Scientist: The target is a pyrin domain-containing protein from Labrus bergylta, possibly just one domain of it: MAAVKELLLEILHSLNNGELRKFKKFLLSAFQKDSKNIPLLLRHSNDRTAILDVMVQTYGRQSVDETREILKKLHRVDLMQMFSETSSEPKADQRRFTENEQD

Our starting minibinder is: SELERIVRSHPRDPERAFAAAAGHLRRIVAAFRRRYGPGHEDAVWRIRIAYMFRLDRLVAAQERAQ

In silico complex, binder last:
């Protein structure tokens, strides 16, 4: 968990201020969709550590998946390479069979 | 408490209250790490979470009273 928090914090520090505002917007949308209590801190703080703390408190280990989904929406898939090994499950498995059987 | 003073210092300005409180929390965590050294990151996490929940409740209560 501590290594995951450090990685996610590094990702948040890689966002410029505009991207951070969008990150918070999408995180708020996730809270609403999942019927989570929305603290005022999430609406009013621009502190990256505080945003991370709230996200991890709310989603636990699922914070990695939530961050990945938000990064897709920010068109920052490049940051996903920093922690791709921390999430091994497919997010939306639409394929029941892959034909790429390369020897 | 110092947290209560910080919140009272920024009536109708939650953004500034949260910013000032973030600075205070960083100082608390830094002092904790100086006293107890590295290797207590679960305790640091719990300190941050407890502080932030209390901060959030104080700001919300102040907004209701304003």

All structures and binding changes here are computational predictions, not observations.

The first trial is A22P+R48K+E63G. In binder helix 2, Ala22 touches target Asp47. In helix 3, Arg48 meets target Thr49 and salt-bridges Asp53, while Glu63 has no steady partner. Does binding drop?

Colleague: Yes, predicted binding drops, and no reliable pose emerges. Proline and glycine can both destabilize helices, but the cause isn't isolated.

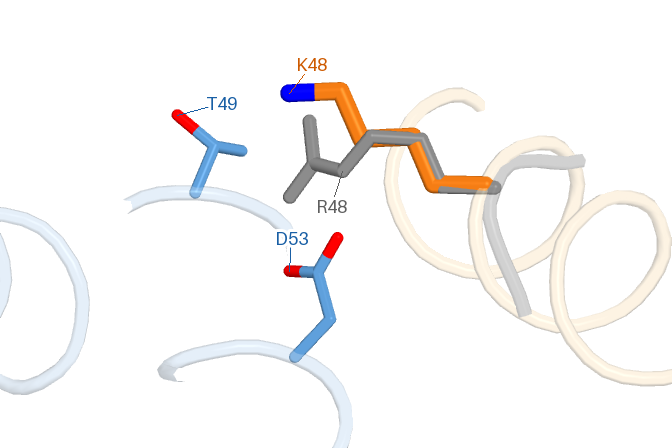
R48K overlaid on the parent's pose near target Thr49 and Asp53, with the old side chain gray, the new orange and target residues blue. The close-ups each come from a single predicted structure, whose polar contacts are dashed; some don't hold up in repeat predictions, and the text doesn't count them.

Scientist: Could D56E+V59L+A60V, in helix 3, weaken the interaction? Asp56 sits against target Pro39 and Leu40 and hydrogen-bonds to the backbone of Leu40 and Leu41. Val59 contacts that Leu40, and Ala60 grazes it.

Colleague: Yes, it likely weakens it, leaving the pose uncertain. Glutamate may be too long for those backbone bonds, though its neighbors grow too.

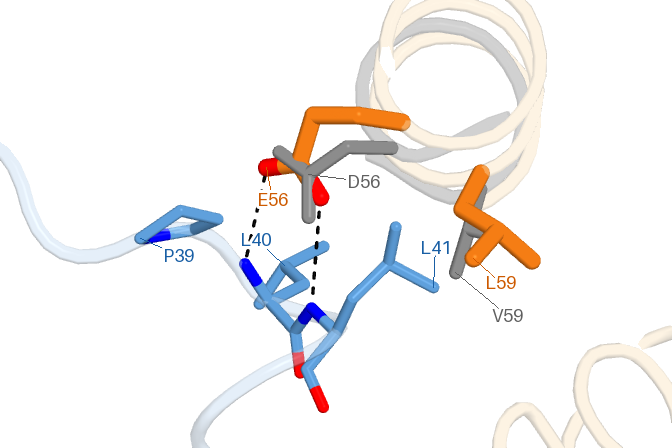
D56E and V59L near target Pro39, Leu40 and Leu41.

Scientist: Does A22L, at the contact with target Asp47, cost us anything?

Colleague: No, it gains a lot of predicted binding and becomes the parent. Leu22 reaches target Ala50 as well as Asp47, probably burying more nonpolar surface. Binder Glu15 also settles against target His44, while binder Phe53 leaves target Gln57.

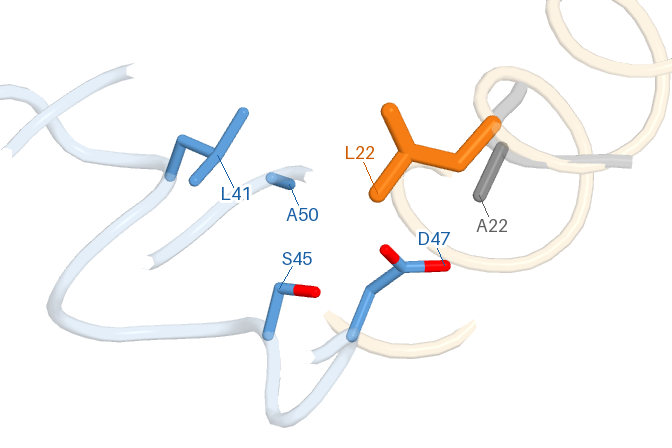
A22L near target Leu41, Ser45, Asp47 and Ala50, with the old binder overlaid on the new pose.

Scientist: Judge L22S+I49F+A60Y. Leu22 covers target Asp47 and Ala50, Ile49 in helix 3 lies against target Asp53 and Gln57, and Ala60 skims target Leu40. Does binding fall?

Colleague: Yes, steeply in the prediction, with no dependable pose. Serine removes nonpolar bulk, and the new rings may crowd the interface.

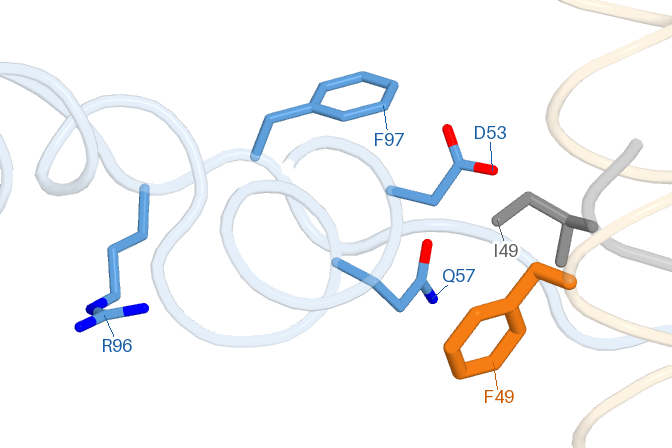
I49F near target Asp53, Gln57, Arg96 and Phe97.

Scientist: Could F18K+F53R+E63Y weaken things? Phe18, in helix 2, nestles against target Leu40, Leu41 and His44. Phe53, in helix 3, brushes target Asp103, and Glu63 brushes target Leu40 and His44.

Colleague: Yes, it likely weakens binding greatly, and the placement becomes unclear. A charged lysine against leucines is a plausible cause, though untested alone.

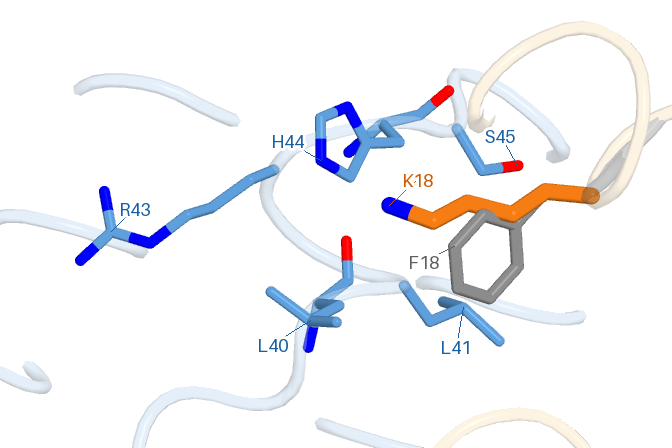
F18K overlaid on the parent's pose near target Leu40, Leu41, Arg43, His44 and Ser45.

Scientist: Is there a cost to E15S+I49L+F53P? Glu15, in helix 2, rests on target His44, Ile49 on target Asp53 and Gln57, and Phe53 just reaches target Asp103.

Colleague: Yes, much predicted binding is lost. Ser15 hydrogen-bonds to the target's His44 backbone, but Leu49 keeps only Gln57, and Pro53 has no stable contact. Proline may also distort helix 3.

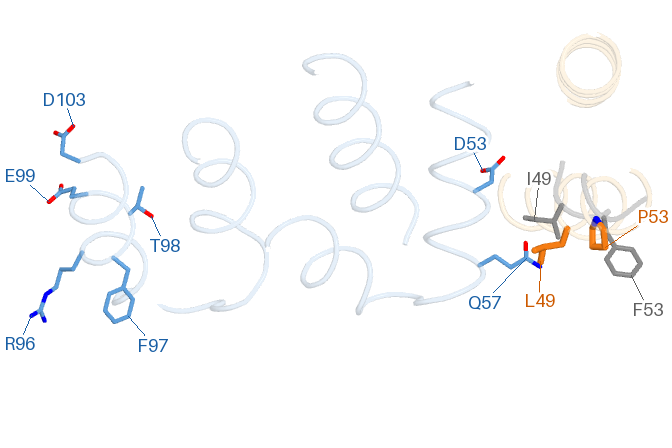
I49L and F53P near target Asp53, Gln57, Arg96, Phe97, Thr98, Glu99 and Asp103.

Scientist: Take L22S alone, replacing the leucine against target Asp47 and Ala50. Does binding drop?

Colleague: Yes, predicted binding plunges, and the pose is unresolved. Serine alone is enough, suggesting that a small polar group cannot replace leucine's packing.

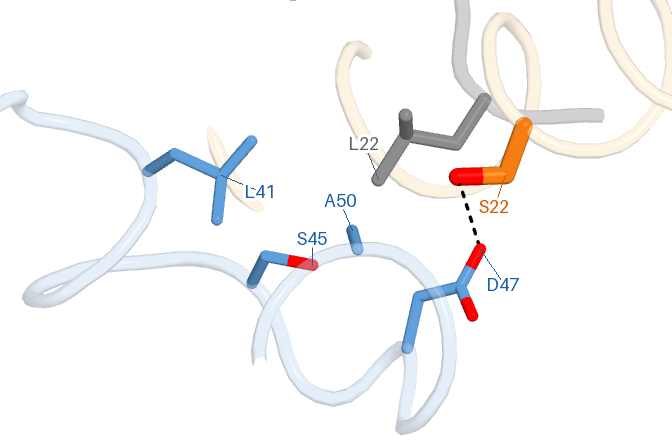
L22S near target Leu41, Ser45, Asp47 and Ala50.

Scientist: Could R46K weaken the interaction? Arg46, in helix 3, makes no lasting target contact.

Colleague: Unlikely; it should stay similar, so the parent stands. Lys46 keeps the charge and is equally unengaged.

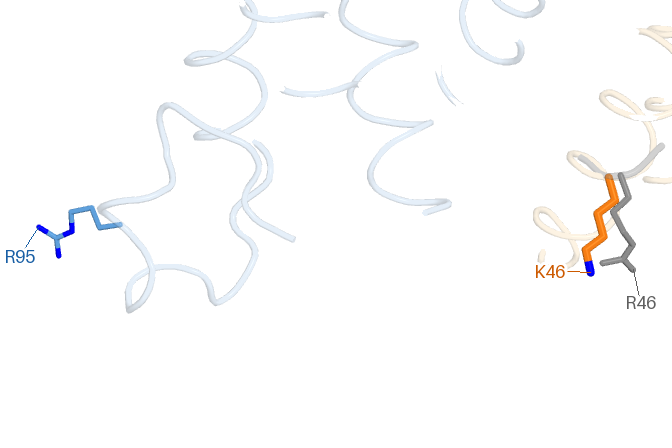
R46K near target Arg95.

Scientist: Does P14S+F53T+D56H cost us binding? Pro14, in helix 2, leans on target His44, Phe53 grazes target Asp103, and Asp56 holds the target's Leu40 and Leu41 backbone.

Colleague: Yes, the predicted loss is large, with no trustworthy pose. Histidine may fit poorly where a compact carboxylate accepts backbone hydrogen bonds, but the other substitutions could contribute.

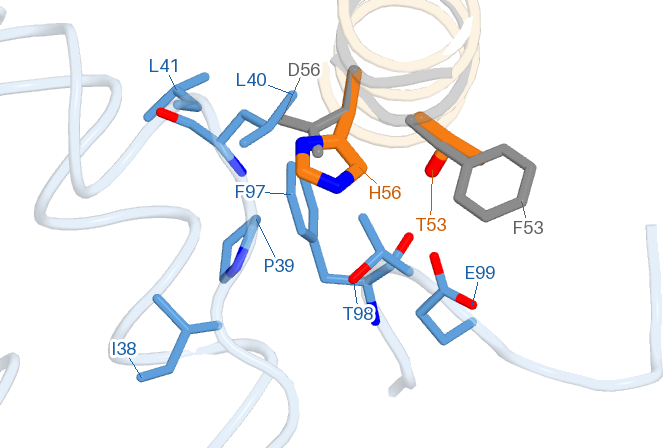
D56H and F53T overlaid on the parent's pose near target Ile38, Pro39, Leu40, Leu41, Phe97, Thr98 and Glu99.

Scientist: Judge E15P+F53Y+E63L. Glu15 contacts target His44, Phe53 skims target Asp103, and Glu63 skims target Leu40 and His44. Does binding decline?

Colleague: No, predicted binding climbs, and this becomes the parent. Pro15 lightly touches target His44, Leu63 lightly touches target Leu40, and Tyr53 has no steady partner. These contacts don't explain the gain.

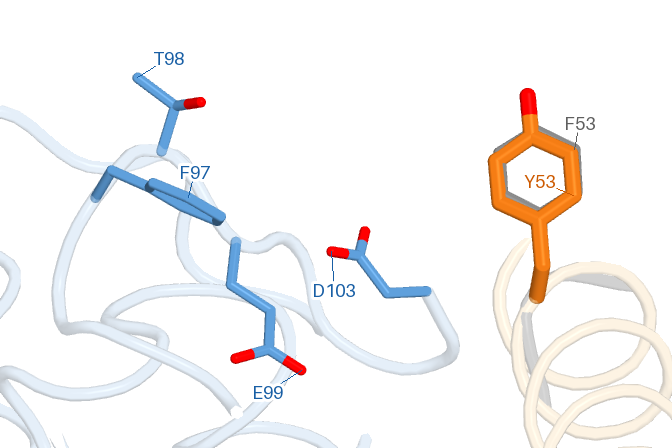
F53Y near target Phe97, Thr98, Glu99 and Asp103.

Scientist: Could P38G+W45F+M52I weaken binding? Pro38 is in a binder loop, without steady target contact. In helix 3, Trp45 meets target Lys5, Asp53 and Gln57, hydrogen-bonding to Asp53, and Met52 meets target Leu41, Ala50 and Asp53.

Colleague: Unlikely; it should strengthen it, and all three carry forward. Phe45 gives up the hydrogen bond and lies against target Met1, Lys5, Val56 and Gln57. Ile52 keeps methionine's partners, and Gly38 stays unengaged. Binder Arg48 now presses against target Asp53, and binder Tyr53 against target Gln57. Closer packing may explain the gain, but no single substitution can be credited.

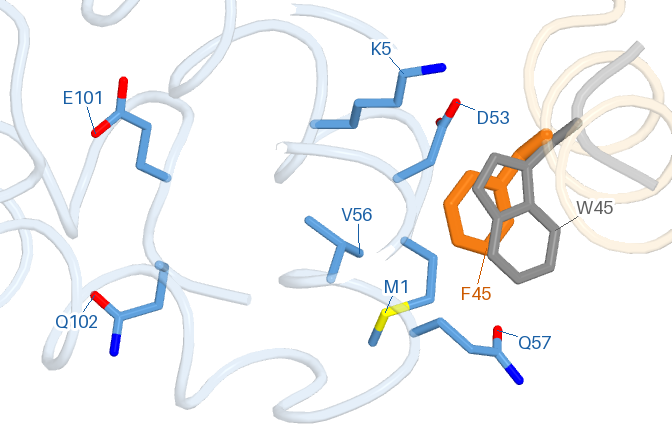
W45F near target Met1, Lys5, Asp53, Val56, Gln57, Glu101 and Gln102.

Scientist: Do we pay for P14N+E41Q+I49E? Pro14 touches target His44. In helix 3, Glu41 sits near the like-charged target Glu6, and Ile49 against target Asp53 and Gln57.

Colleague: Yes, predicted binding suffers badly, and no clear pose remains. Repulsion between Glu49 and target Asp53 may outweigh any relief at binder position 41.

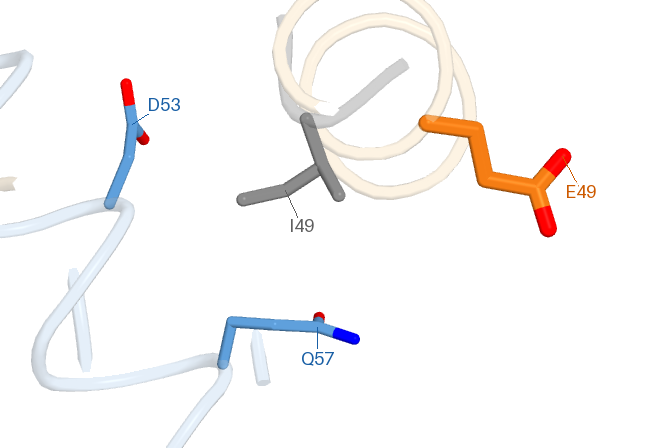
I49E overlaid on the parent's pose near target Asp53 and Gln57.

Scientist: Consider P15Y. In this parent, Pro15 rests against target His44. Does binding drop?

Colleague: No, it holds steady in the prediction, and we keep proline. Tyr15 only brushes target His44 and Asn46, so its larger ring apparently adds little.

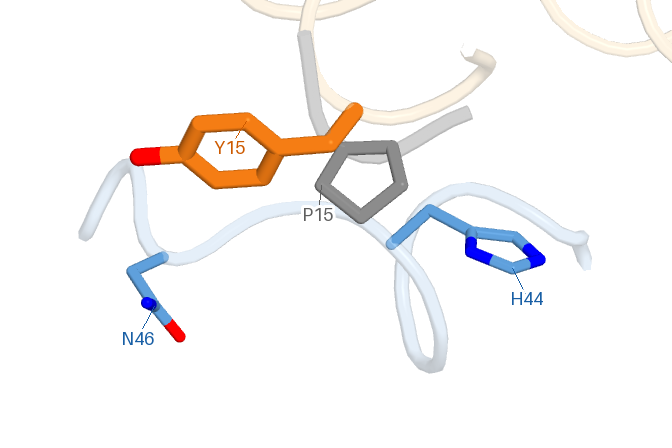
P15Y near target His44 and Asn46.

Scientist: Could P15T+R48T+D56Y weaken the interaction? Pro15 contacts target His44. Arg48 salt-bridges target Asp53 and touches Thr49, though near the like-charged Lys5. Asp56 bonds to the target's Leu40 and Leu41 backbone.

Colleague: Yes, it likely weakens it severely, and the pose is in doubt. Removing the salt bridge and the backbone-binding carboxylate together probably leaves too little anchoring.

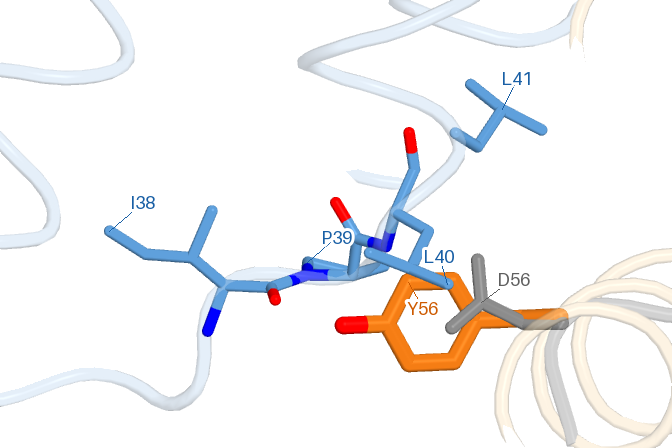
D56Y overlaid on the parent's pose near target Ile38, Pro39, Leu40 and Leu41.

Scientist: Does F18M+L22K+D42M cost anything? Phe18 covers target Leu40, Leu41 and His44, Leu22 covers target Asp47 and Ala50, and Asp42, in helix 3, grazes target Met1 and Ala2.

Colleague: Yes, a great deal of predicted binding. Met18 keeps the same partners, Met42 grazes target Ala2, and Lys22 trades target Ala50 for Leu41. Binder Ile52 also leaves Ala50, shifting toward target Pro39 and Val54. Binder Arg26 loses its salt bridge to target Asp47, and binder Arg48 its packing against target Asp53. Uncovering Ala50 may be part of the cost.

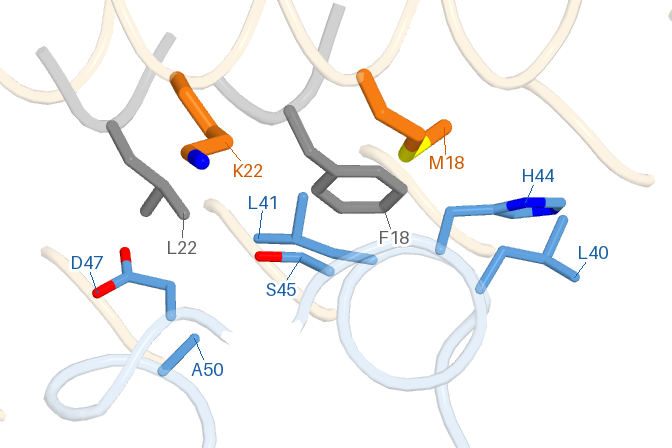
F18M and L22K near target Leu40, Leu41, His44, Ser45, Asp47 and Ala50.

Scientist: Judge L22V+F45Q+V59I. Leu22 meets target Asp47 and Ala50, Phe45 spans target Met1, Lys5, Val56 and Gln57, and Val59 touches target Leu40. Does binding fall?

Colleague: Yes, predicted binding falls sharply. Ile59 retains target Leu40, but Val22 misses target Ala50, and Gln45 offers only a hydrogen bond to target Lys5. Binder Asp56 also loses its bond to target Leu41. The new polar contact probably cannot repay the lost packing.

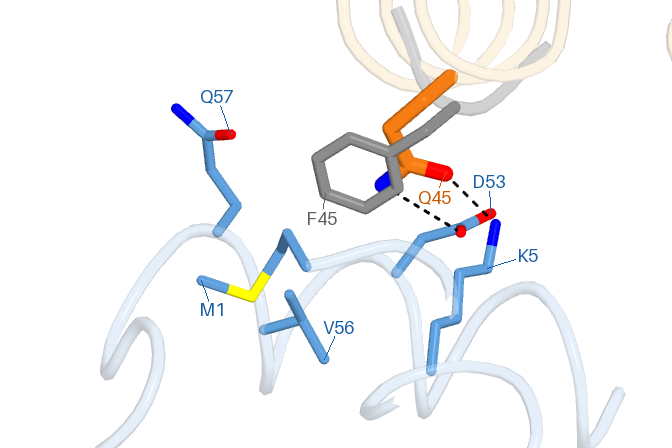
F45Q near target Met1, Lys5, Asp53, Val56 and Gln57.

Scientist: Could R26H weaken binding? Arg26, in helix 2, forms the salt bridge with target Asp47.

Colleague: Unlikely; it should stay similar, and the parent is unchanged. His26 makes no steady contact, so the bridge seems dispensable, perhaps because water competes for those charges.

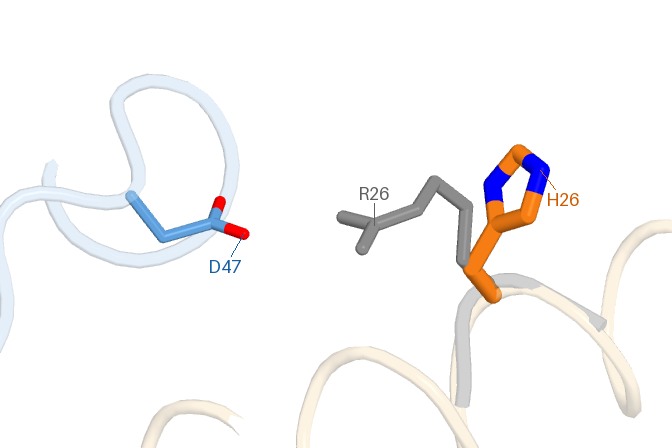
R26H near target Asp47.

Scientist: Does P14S+R26N+E41K cost us binding? Pro14 leans on target His44, Arg26 pairs with target Asp47, and Glu41 lies near target Glu6.

Colleague: Yes, the predicted loss is heavy. Lys41 forms a salt bridge with target Glu6, but Ser14 and Asn26 have no stable partners. Binder Pro15 leaves target His44, and binder Leu22 and Ile52 slide off target Ala50, toward target Leu41 and toward Pro39 and Val54, respectively. Since R26H was tolerated, this displaced packing is a likelier cause than the missing Arg26 bridge.

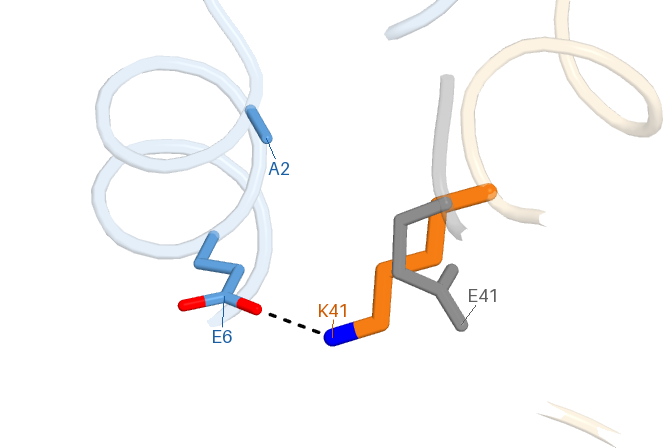
E41K near target Ala2 and Glu6.

Scientist: Which design comes out best?

Colleague: The one carrying E15P+A22L+P38G+W45F+M52I+F53Y+E63L. It has a confidently modelled interface and far better predicted binding than the start: SELERIVRSHPRDPPRAFAAALGHLRRIVAAFRRRYGGGHEDAVFRIRIAYIYRLDRLVAAQLRAQ

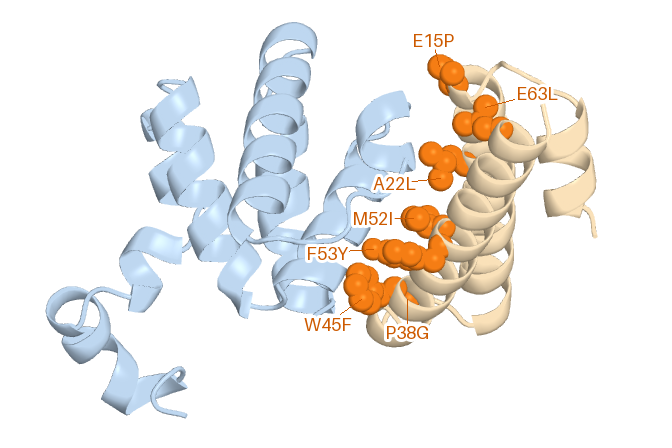
The final complex, with the target pale blue, the binder pale orange and side chains that differ from the start as orange spheres.

Scientist: So what does this target want from a binder?

Colleague: The predictions favor nonpolar packing supported by well-placed polar anchors. The clearest preference is leucine at binder position 22, reaching target Ala50. They also favor Phe18 against target Leu40, Leu41 and His44, Pro14 against target His44, Phe45 near target Val56, Ile49 against target Gln57, Ile52 over target Leu41 and Ala50, and Val59 beside target Leu40. The anchors are binder Asp56, on the target's Leu40 and Leu41 backbone, and binder Arg48, paired with target Asp53. Apart from position 22, that evidence comes from combined substitutions.

Binder positions 15, 26 and 46 each tolerate the single substitution tried. The predictions argue against serine at binder position 22 and, less certainly, against charges at 18 or 49, proline at 53, bulkier residues at 56, and trading packing for a new hydrogen bond or salt bridge.